# A helical minibinder for a YlxR domain

A site built largely from loops poses an awkward chemical problem. Here, leucine, valine and proline side chains lie among charged residues and exposed backbone, so a binder has to cover nonpolar surface without leaving polar groups stranded. The target is a YlxR domain-containing protein from unclassified Candidatus Peregrinibacteria, and the sequence used may be a single domain of it. All structures and changes in binding described here come from prediction, not measurement.

Target sequence: MVSLRTCIGCRQKFPQLELLKITRLKNQTIKIIFPLVKEMGESGRSVYLCPKTGCFDKCFKRKGKDGVEYGLKVKVDDKTRNSILEKIDKTEN

Starting binder: RSMFEKIDFTVDVVMENLGFERASRRSRREIRRAADRLKRARRSADEIERAVDEFMRVARRVARELGKDDDFMDWLRDVEAYFKYLIEQLRRSQ

The predicted pose of the binder on its target:
């Protein structure tokens, strides 16, 4: 049975393997992985995102408790946003 | 991305993460054949499922030949569940 998670961008449920996993680590840094390509995650507060620009745009335009920064409990700087976009481009979804 | 495109991408990912080119000639031939069969399976969900089952059987054998660890084998199990999820979506749409 496949594990489903909610995309923080479009708010729909997808197999976890299809989603980017964005995790705030203990040292407050952010790690971005794509489980389908067998990248190993770490423990920490996580949100999940479809690897497509539309969902990226939606999740970073949200404010308050529905936004990425609330979900992760950490500020997400431009360097991290660019890293997520690079990951999306590499998955070509 | 269509269900068939998701299957094709996932096959490519498995082949790449296996490093299958390092396997024996016989194993390389076998997994290429299984991958091609799965990528070409379009006629029914049953045909696709048989192709997935064969591809996953061969992929596990090649992974063991190449000494992949338990984390890799766990990942293959998750991939197989993902293939089965995609097949179920196809059955519901027919």
């Amino acid at each position: 049975m496949v594990s489903l998670r909610t995309c923080i961008g479009c708010r729909q449920k997808f197999p976890q393997l299809e989603l980017l996993k964005i995790t705030r680590l203990k040292n407050q840094t952010i790690k971005i992985i794509f489980p389908l390509v067998k990248e190993m995650g770490e423990s920490g507060r996580s949100v999940y995102l479809c690897p497509k620009t539309g969902c990226f745009d939606k999740c970073f335009k949200r404010k308050g408790k529905d936004g990425v920064e609330y979900g992760l409990k950490v500020k997400v700087d431009d360097k991290t946003r660019n890293s997520i976009l690079e990951k999306i481009d590499k998955t070509e979804n | 991305r269509s269900m068939f495109e998701k299957i094709d991408f996932t096959v490519d990912v498995v082949m790449e993460n296996l490093g299958f080119e390092r396997a024996s000639r016989r194993s390389r031939r076998e997994i290429r054949r299984a991958a091609d069969r799965l990528k070409r399976a379009r006629r029914s969900a049953d045909e696709i499922e048989r192709a997935v089952d064969e591809f996953m059987r061969v992929a596990r054998r090649v992974a063991r030949e190449l000494g992949k660890d338990d984390d890799f084998m766990d990942w293959l199990r998750d991939v197989e569940a993902y293939f089965k999820y995609l097949i179920e979506q196809l059955r519901r749409s027919q």

The 94-residue binder approaches the target with helices 1 and 4. Each design is made from, and compared with, the parent sequence, meaning the best one up to that point. Edits always refer to binder positions.

## The helix 1 surface and the far end of helix 4

The first design, D8E, leaves predicted binding about the same. Neither aspartate nor the longer glutamate at this helix 1 position makes a steady target contact, and the charge is unchanged. Elsewhere, binder Arg1 loses its hydrogen bond to the backbone of target Thr91, with no evident cost. The starting sequence remains the parent.

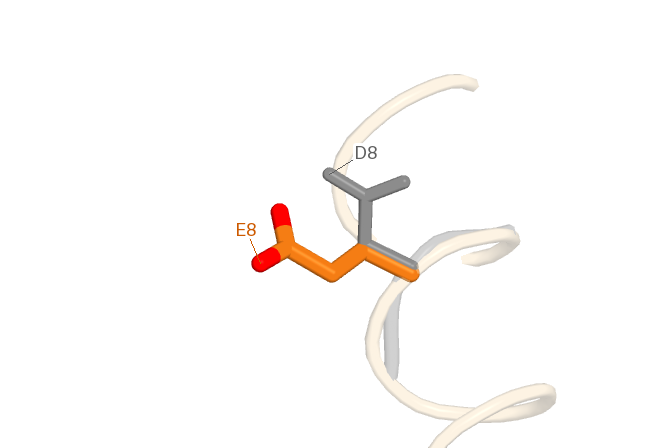
The D8E edit, with no target residue near enough to draw; close-ups show the old side chain in gray, the new one in orange and target residues in blue. Here and below, any dashes link polar atoms that lie close in one sampled model; the description keeps to bonds found in a majority of the models.

Y85L is predicted to weaken binding greatly. In the parent, Tyr85 on helix 4 lies against target Val2 and Pro15. With leucine, the complex can no longer be modelled with confidence, so there are no new contacts to read. Leucine is hydrophobic too, which suggests that this patch needs the reach or flat face of a ring. Tyr85 stays.

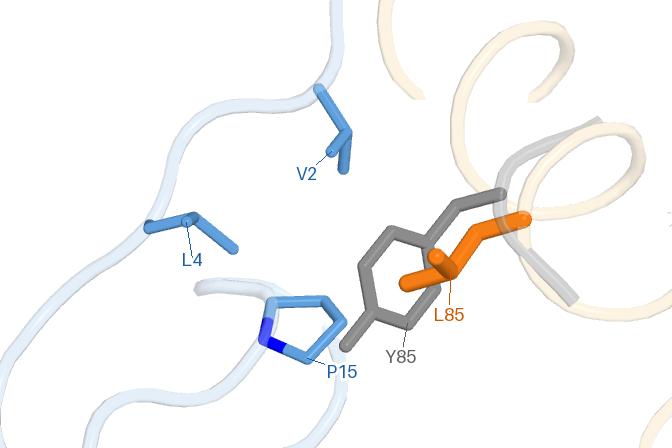
Y85L beside target Val2, Leu4 and Pro15.

With V79P, the modelled interface deteriorates sharply. Val79 only grazes target Leu17, so there is little direct contact to lose, yet the variant has no dependable docked position. Proline lacks the backbone NH that a helix needs, and it probably distorts helix 4 between the contact residues Trp75 and Tyr82. The edit is dropped.

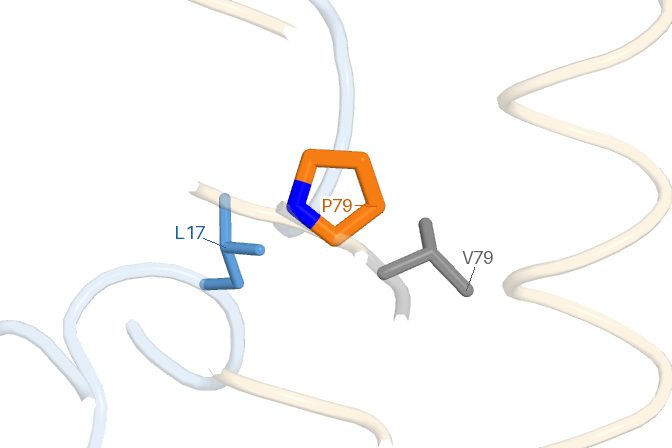
V79P next to target Leu17.

R1I+Y85I+L86Y is far inferior by the computed score. It replaces the arginine that bonds to target Thr91, the ring resting on target Val2 and Pro15, and a leucine that just brushes target Glu18. No reliable binding arrangement emerges. Losing Tyr85 could be enough, given Y85L, but the three effects cannot be separated. None of the edits is kept.

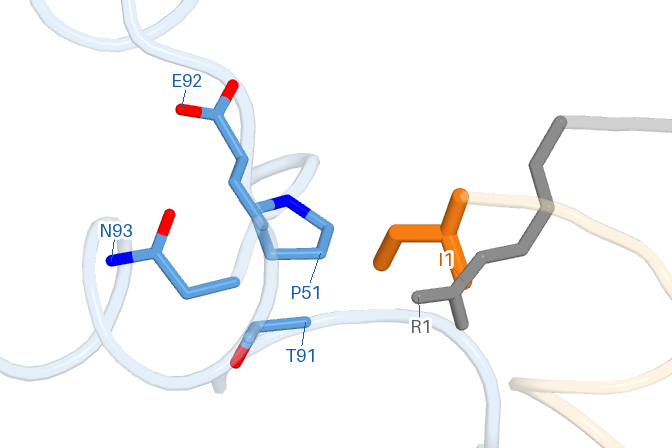
R1I, one of this design's edits, with target Pro51, Thr91, Glu92 and Asn93.

The design R1N+F9M+Y85R is predicted to impair binding severely. Besides changing Arg1, it takes away the helix 1 phenylalanine that meets target Phe34, Leu36 and Val37, and puts a charge where Tyr85 covers nonpolar side chains. The variant's placement is too uncertain to interpret. Losing the ring at 85 is again a plausible cause, though the other edits may contribute. The parent is unchanged.

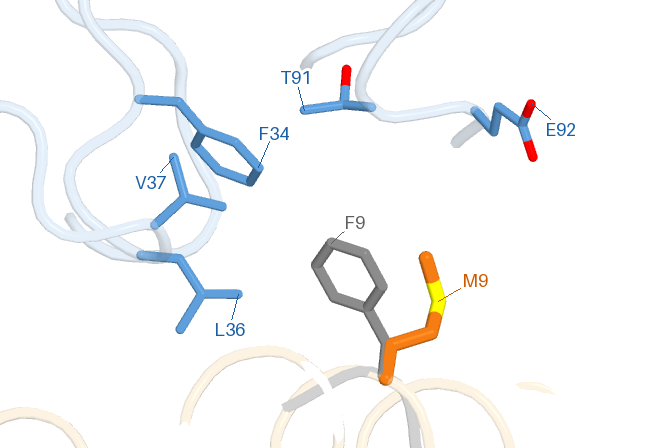
F9M, with the variant laid onto the earlier design's pose, near target Phe34, Leu36, Val37, Thr91 and Glu92.

## Helix 4 from target Lys38 to Glu18

F72L makes little difference to the modelled interaction. Leucine rests against target Lys38 just as phenylalanine does, so an aliphatic side chain appears adequate here. Nearby, binder Thr10 and Val13 gain contact with target Leu36, while Val13 leaves target Val37 and binder Trp75 loses its hydrogen bond to the target Pro35 backbone. These shifts bring no net advantage, and Phe72 is retained.

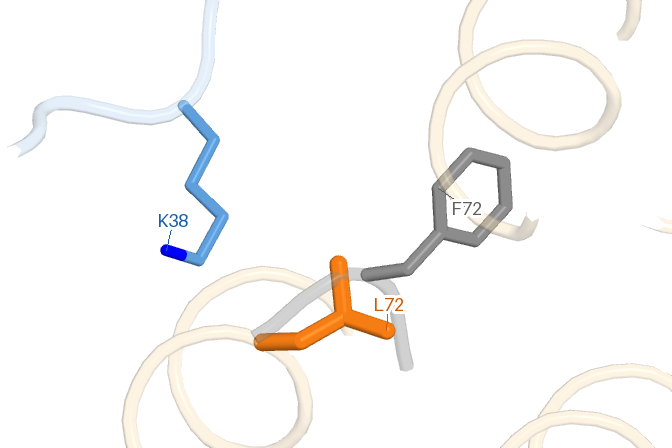
F72L alongside target Lys38.

With L86E, the modelled interaction gets much weaker. Leu86 makes only glancing contact with target Glu18, and the glutamate variant yields no trustworthy complex. Placing one carboxylate near another may cause repulsion, or the binder may need leucine here for its own packing. Either way, a small contact does not mean that a position is free to change. Leu86 stays.

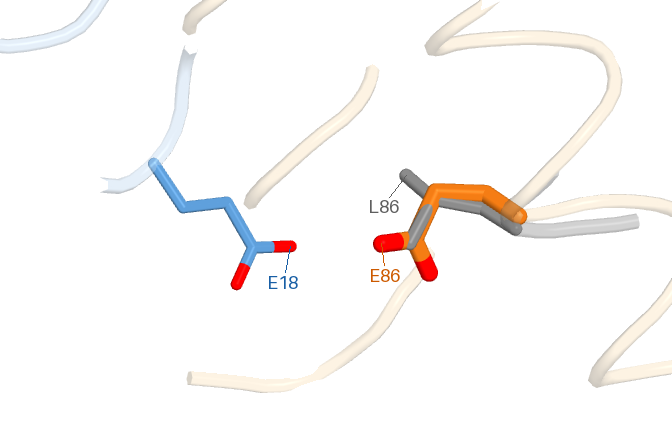
L86E near target Glu18.

R1I+F9Y+Y82E is predicted to weaken binding drastically. Tyr82 is central to the parent's helix 4 face: it touches target Pro15, Leu17, Glu18 and Leu36, and hydrogen-bonds to Glu18. Glutamate would remove the ring and set a negative charge beside that acidic partner. This makes Y82E the likeliest cause, but the edits at 1 and 9 accompany it and the variant cannot be placed confidently. All three are discarded.

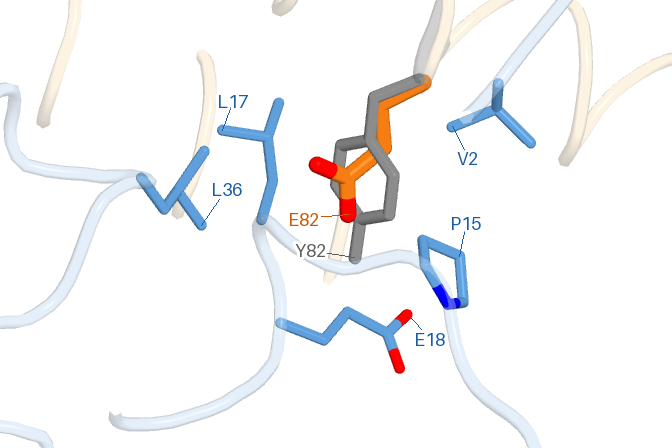
Y82E, with the variant superimposed on the earlier design's pose, among target Val2, Pro15, Leu17, Glu18 and Leu36.

W75M makes the modelled interface deteriorate badly. Trp75 hydrogen-bonds to the backbone of target Pro35 and Leu36 and leans on Lys38, whereas methionine scarcely reaches Leu36. Binder Phe72, Tyr82 and Val13 also lose contact with target Lys38, Leu36 and Val37, respectively. New contacts from binder Lys6 to target Glu18 and from Val13 to Leu36 do not compensate. Methionine has neither a ring nor a side-chain hydrogen-bond donor, and probably cannot hold this loop. It is not adopted.

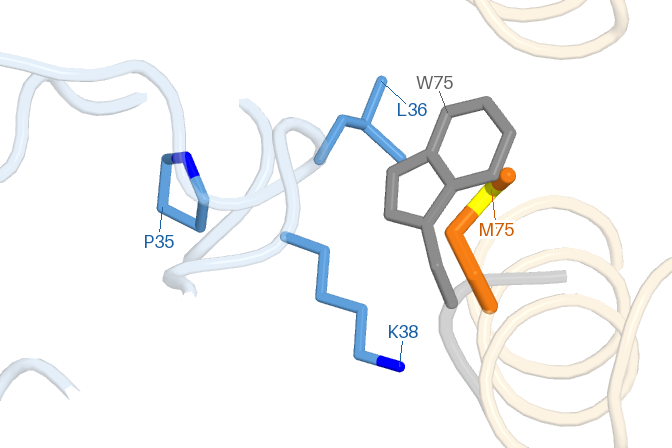
W75M against target Pro35, Leu36 and Lys38.

## The rim of the interface

R1K is about level with the parent sequence by the computed score. Lysine keeps the positive charge at the binder's N-terminus but loses the hydrogen bond to the target Thr91 backbone and forms no steady contact. As with D8E, that bond seems dispensable, perhaps because chain ends are mobile and well exposed to water. Arg1 remains.

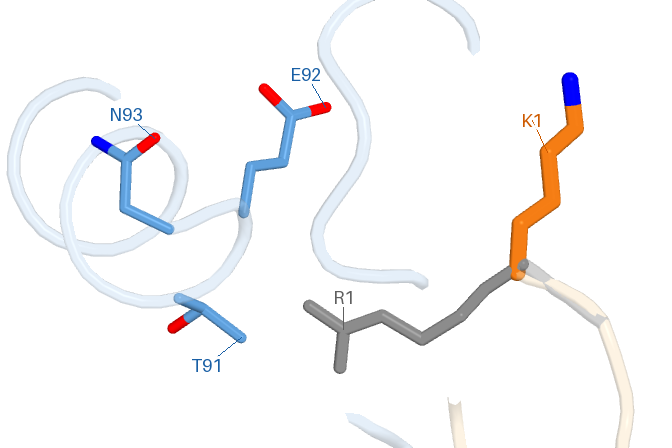
R1K near target Thr91, Glu92 and Asn93.

D78Y is predicted to impair binding. Asp78 on helix 4 is only just in touch with target Leu17, and the larger tyrosine reaches target Ser3. Binder Val13 moves from target Val37 to Leu36, and the backbone hydrogen bonds from binder Arg1 to target Thr91 and from binder Trp75 to target Pro35 disappear. Similar shifts occur without penalty in earlier designs, so the contacts do not clearly explain the decline. Asp78 is kept.

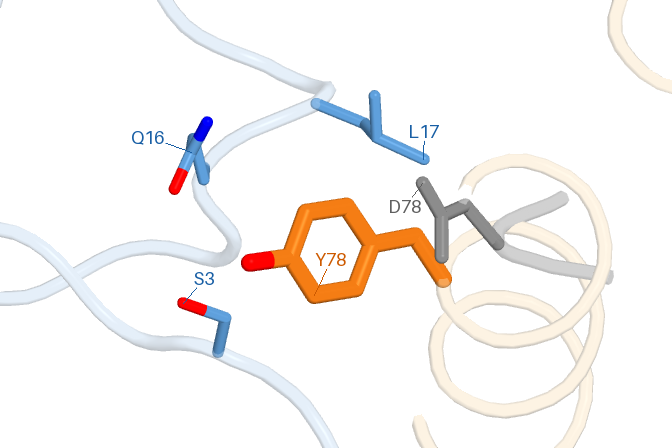
D78Y with target Ser3, Gln16 and Leu17.

## The target's Leu36–Lys38 loop and helix 1

W75Y is predicted to strengthen binding. Tyrosine preserves tryptophan's hydrogen bond to the target Leu36 backbone and its contact with Lys38, though not the bond to Pro35. On helix 1, binder Thr10 and Val13 now meet Leu36, and binder Asn17 hydrogen-bonds to its backbone; Tyr82 gives up contact with target Leu17. Unlike methionine, tyrosine offers both a ring and a donor, and its smaller ring may let the loop settle closer to helix 1. This design becomes the parent sequence.

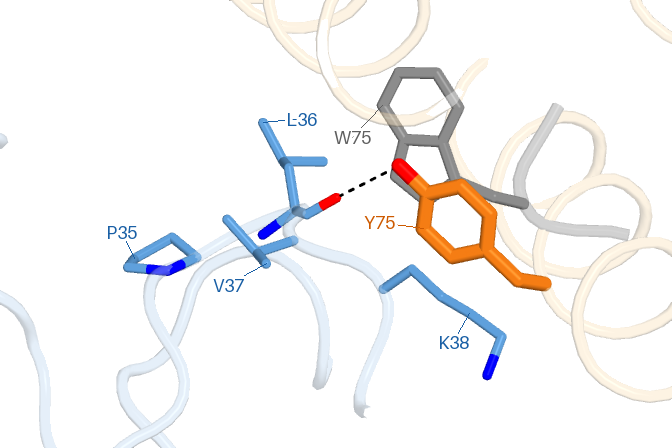
W75Y beside target Pro35, Leu36, Val37 and Lys38.

F9Y, made on this new parent, has no appreciable effect on predicted binding. Phe9 now contacts only target Leu36, and tyrosine does the same, with no partner for its hydroxyl. Its neutrality here also suggests that it was not the main problem in R1I+F9Y+Y82E, although that design had a different parent. The edit is not carried forward.

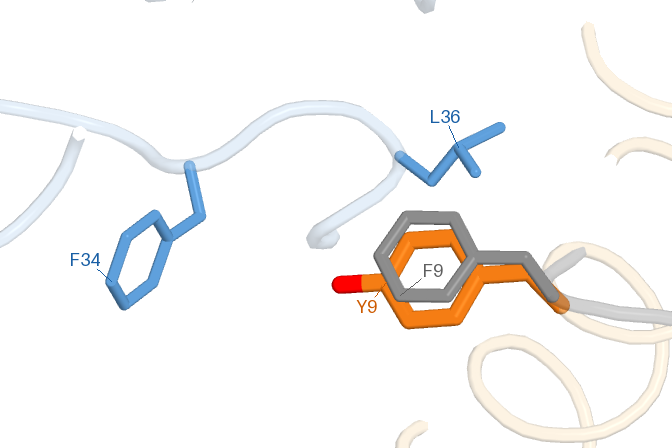
F9Y near target Phe34 and Leu36.

With K6R, the modelled interaction is essentially unchanged. Lys6 on helix 1 forms a salt bridge with target Glu18, and arginine forms it too. Both side chains are long and positively charged, and the site shows no clear preference between them. Lys6 stays.

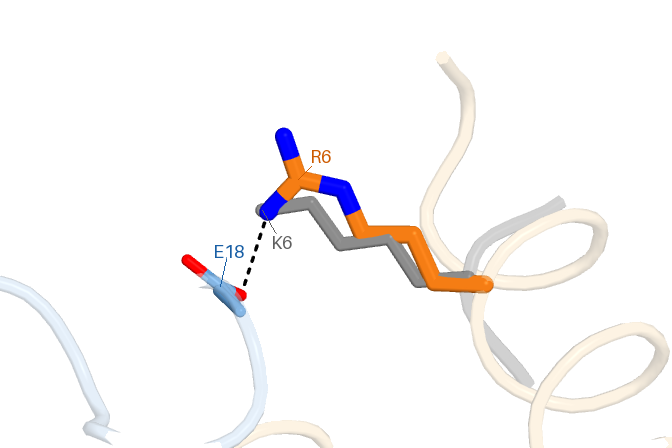
K6R opposite target Glu18.

N17Q is predicted to improve binding. Asn17 on helix 1 hydrogen-bonds to the backbone of target Leu36 and lies against Lys38. Glutamine instead bonds to the Lys38 backbone and rests on Val37. Its extra methylene plausibly lets the amide reach a better partner while covering some nonpolar surface, and glutamine also tends to suit helices better than asparagine. Gln17 joins Tyr75 in the parent sequence.

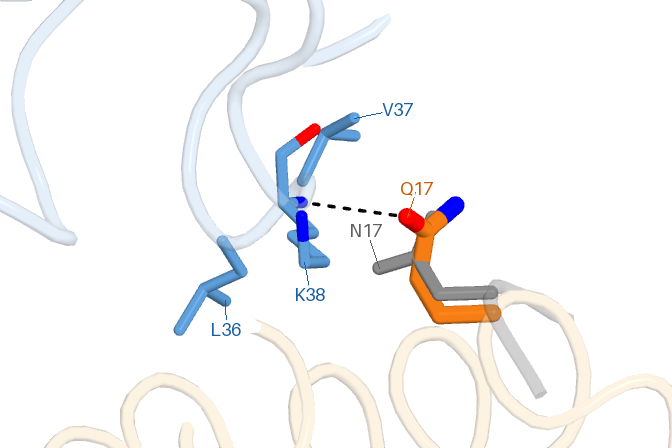
N17Q with target Leu36, Val37 and Lys38.

With F9K+D36E+S44D, the modelled interface improves. Lys9 keeps the contact that phenylalanine makes with target Leu36, presumably through its hydrocarbon stem, and binder Tyr75 gains contact with target Val37. Binder positions 36, in helix 2, and 44, in a loop, have no steady target contact before or after. They could act through the binder's fold or overall charge, but the contacts explain little and no single edit can be credited. All three are carried forward.

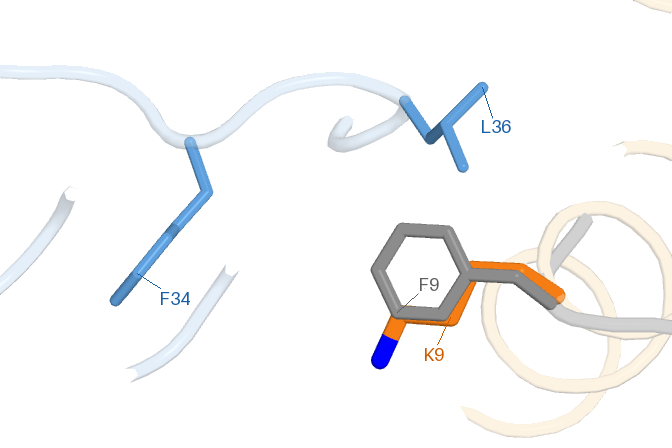
F9K, one of this design's edits, near target Phe34 and Leu36.

## What the target wants from a binder

The best design overall is F9K+N17Q+D36E+S44D+W75Y. It has a confidently modelled interface and is predicted to bind far better than the starting sequence.

Final binder: RSMFEKIDKTVDVVMEQLGFERASRRSRREIRRAAERLKRARRDADEIERAVDEFMRVARRVARELGKDDDFMDYLRDVEAYFKYLIEQLRRSQ

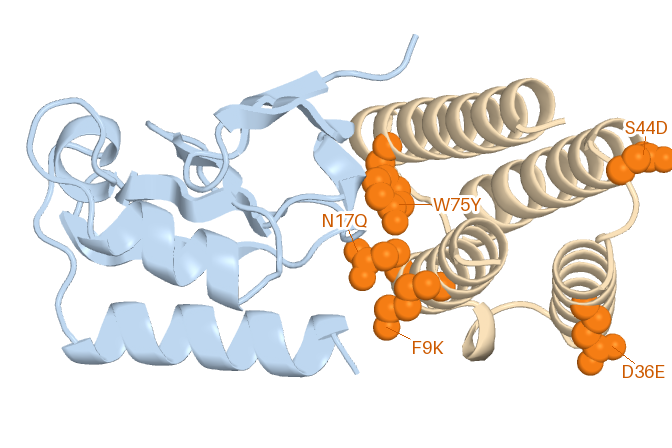
The whole final complex, with the target in pale blue, the binder in pale orange and the side chains that differ from the start as orange spheres.

The predictions favor an aromatic face on helix 4. Binder position 75 does best with a ring that can also hydrogen-bond to the target Leu36 backbone, with tyrosine ahead of tryptophan. Tyr85 covers target Val2 and Pro15, where leucine is no substitute. Tyr82 spans target Pro15, Leu17, Glu18 and Leu36 and bonds to Glu18, although its importance is never tested alone. Position 72 accepts phenylalanine or leucine against target Lys38.

On helix 1, the models favor glutamine at 17 to reach the target Lys38 backbone, and accept lysine or arginine at 6 opposite target Glu18. Binder Thr10 and Val13 help cover target Leu36, as does position 9, where tyrosine is tolerated and lysine works in the combination tried. Conservative changes at positions 1 and 8 matter little.

The predictions argue against removing the rings at 75 or 85, putting proline into helix 4 at 79, or adding tyrosine at 78. They also disfavor glutamate near target Glu18, clearly at binder position 86 and probably at 82.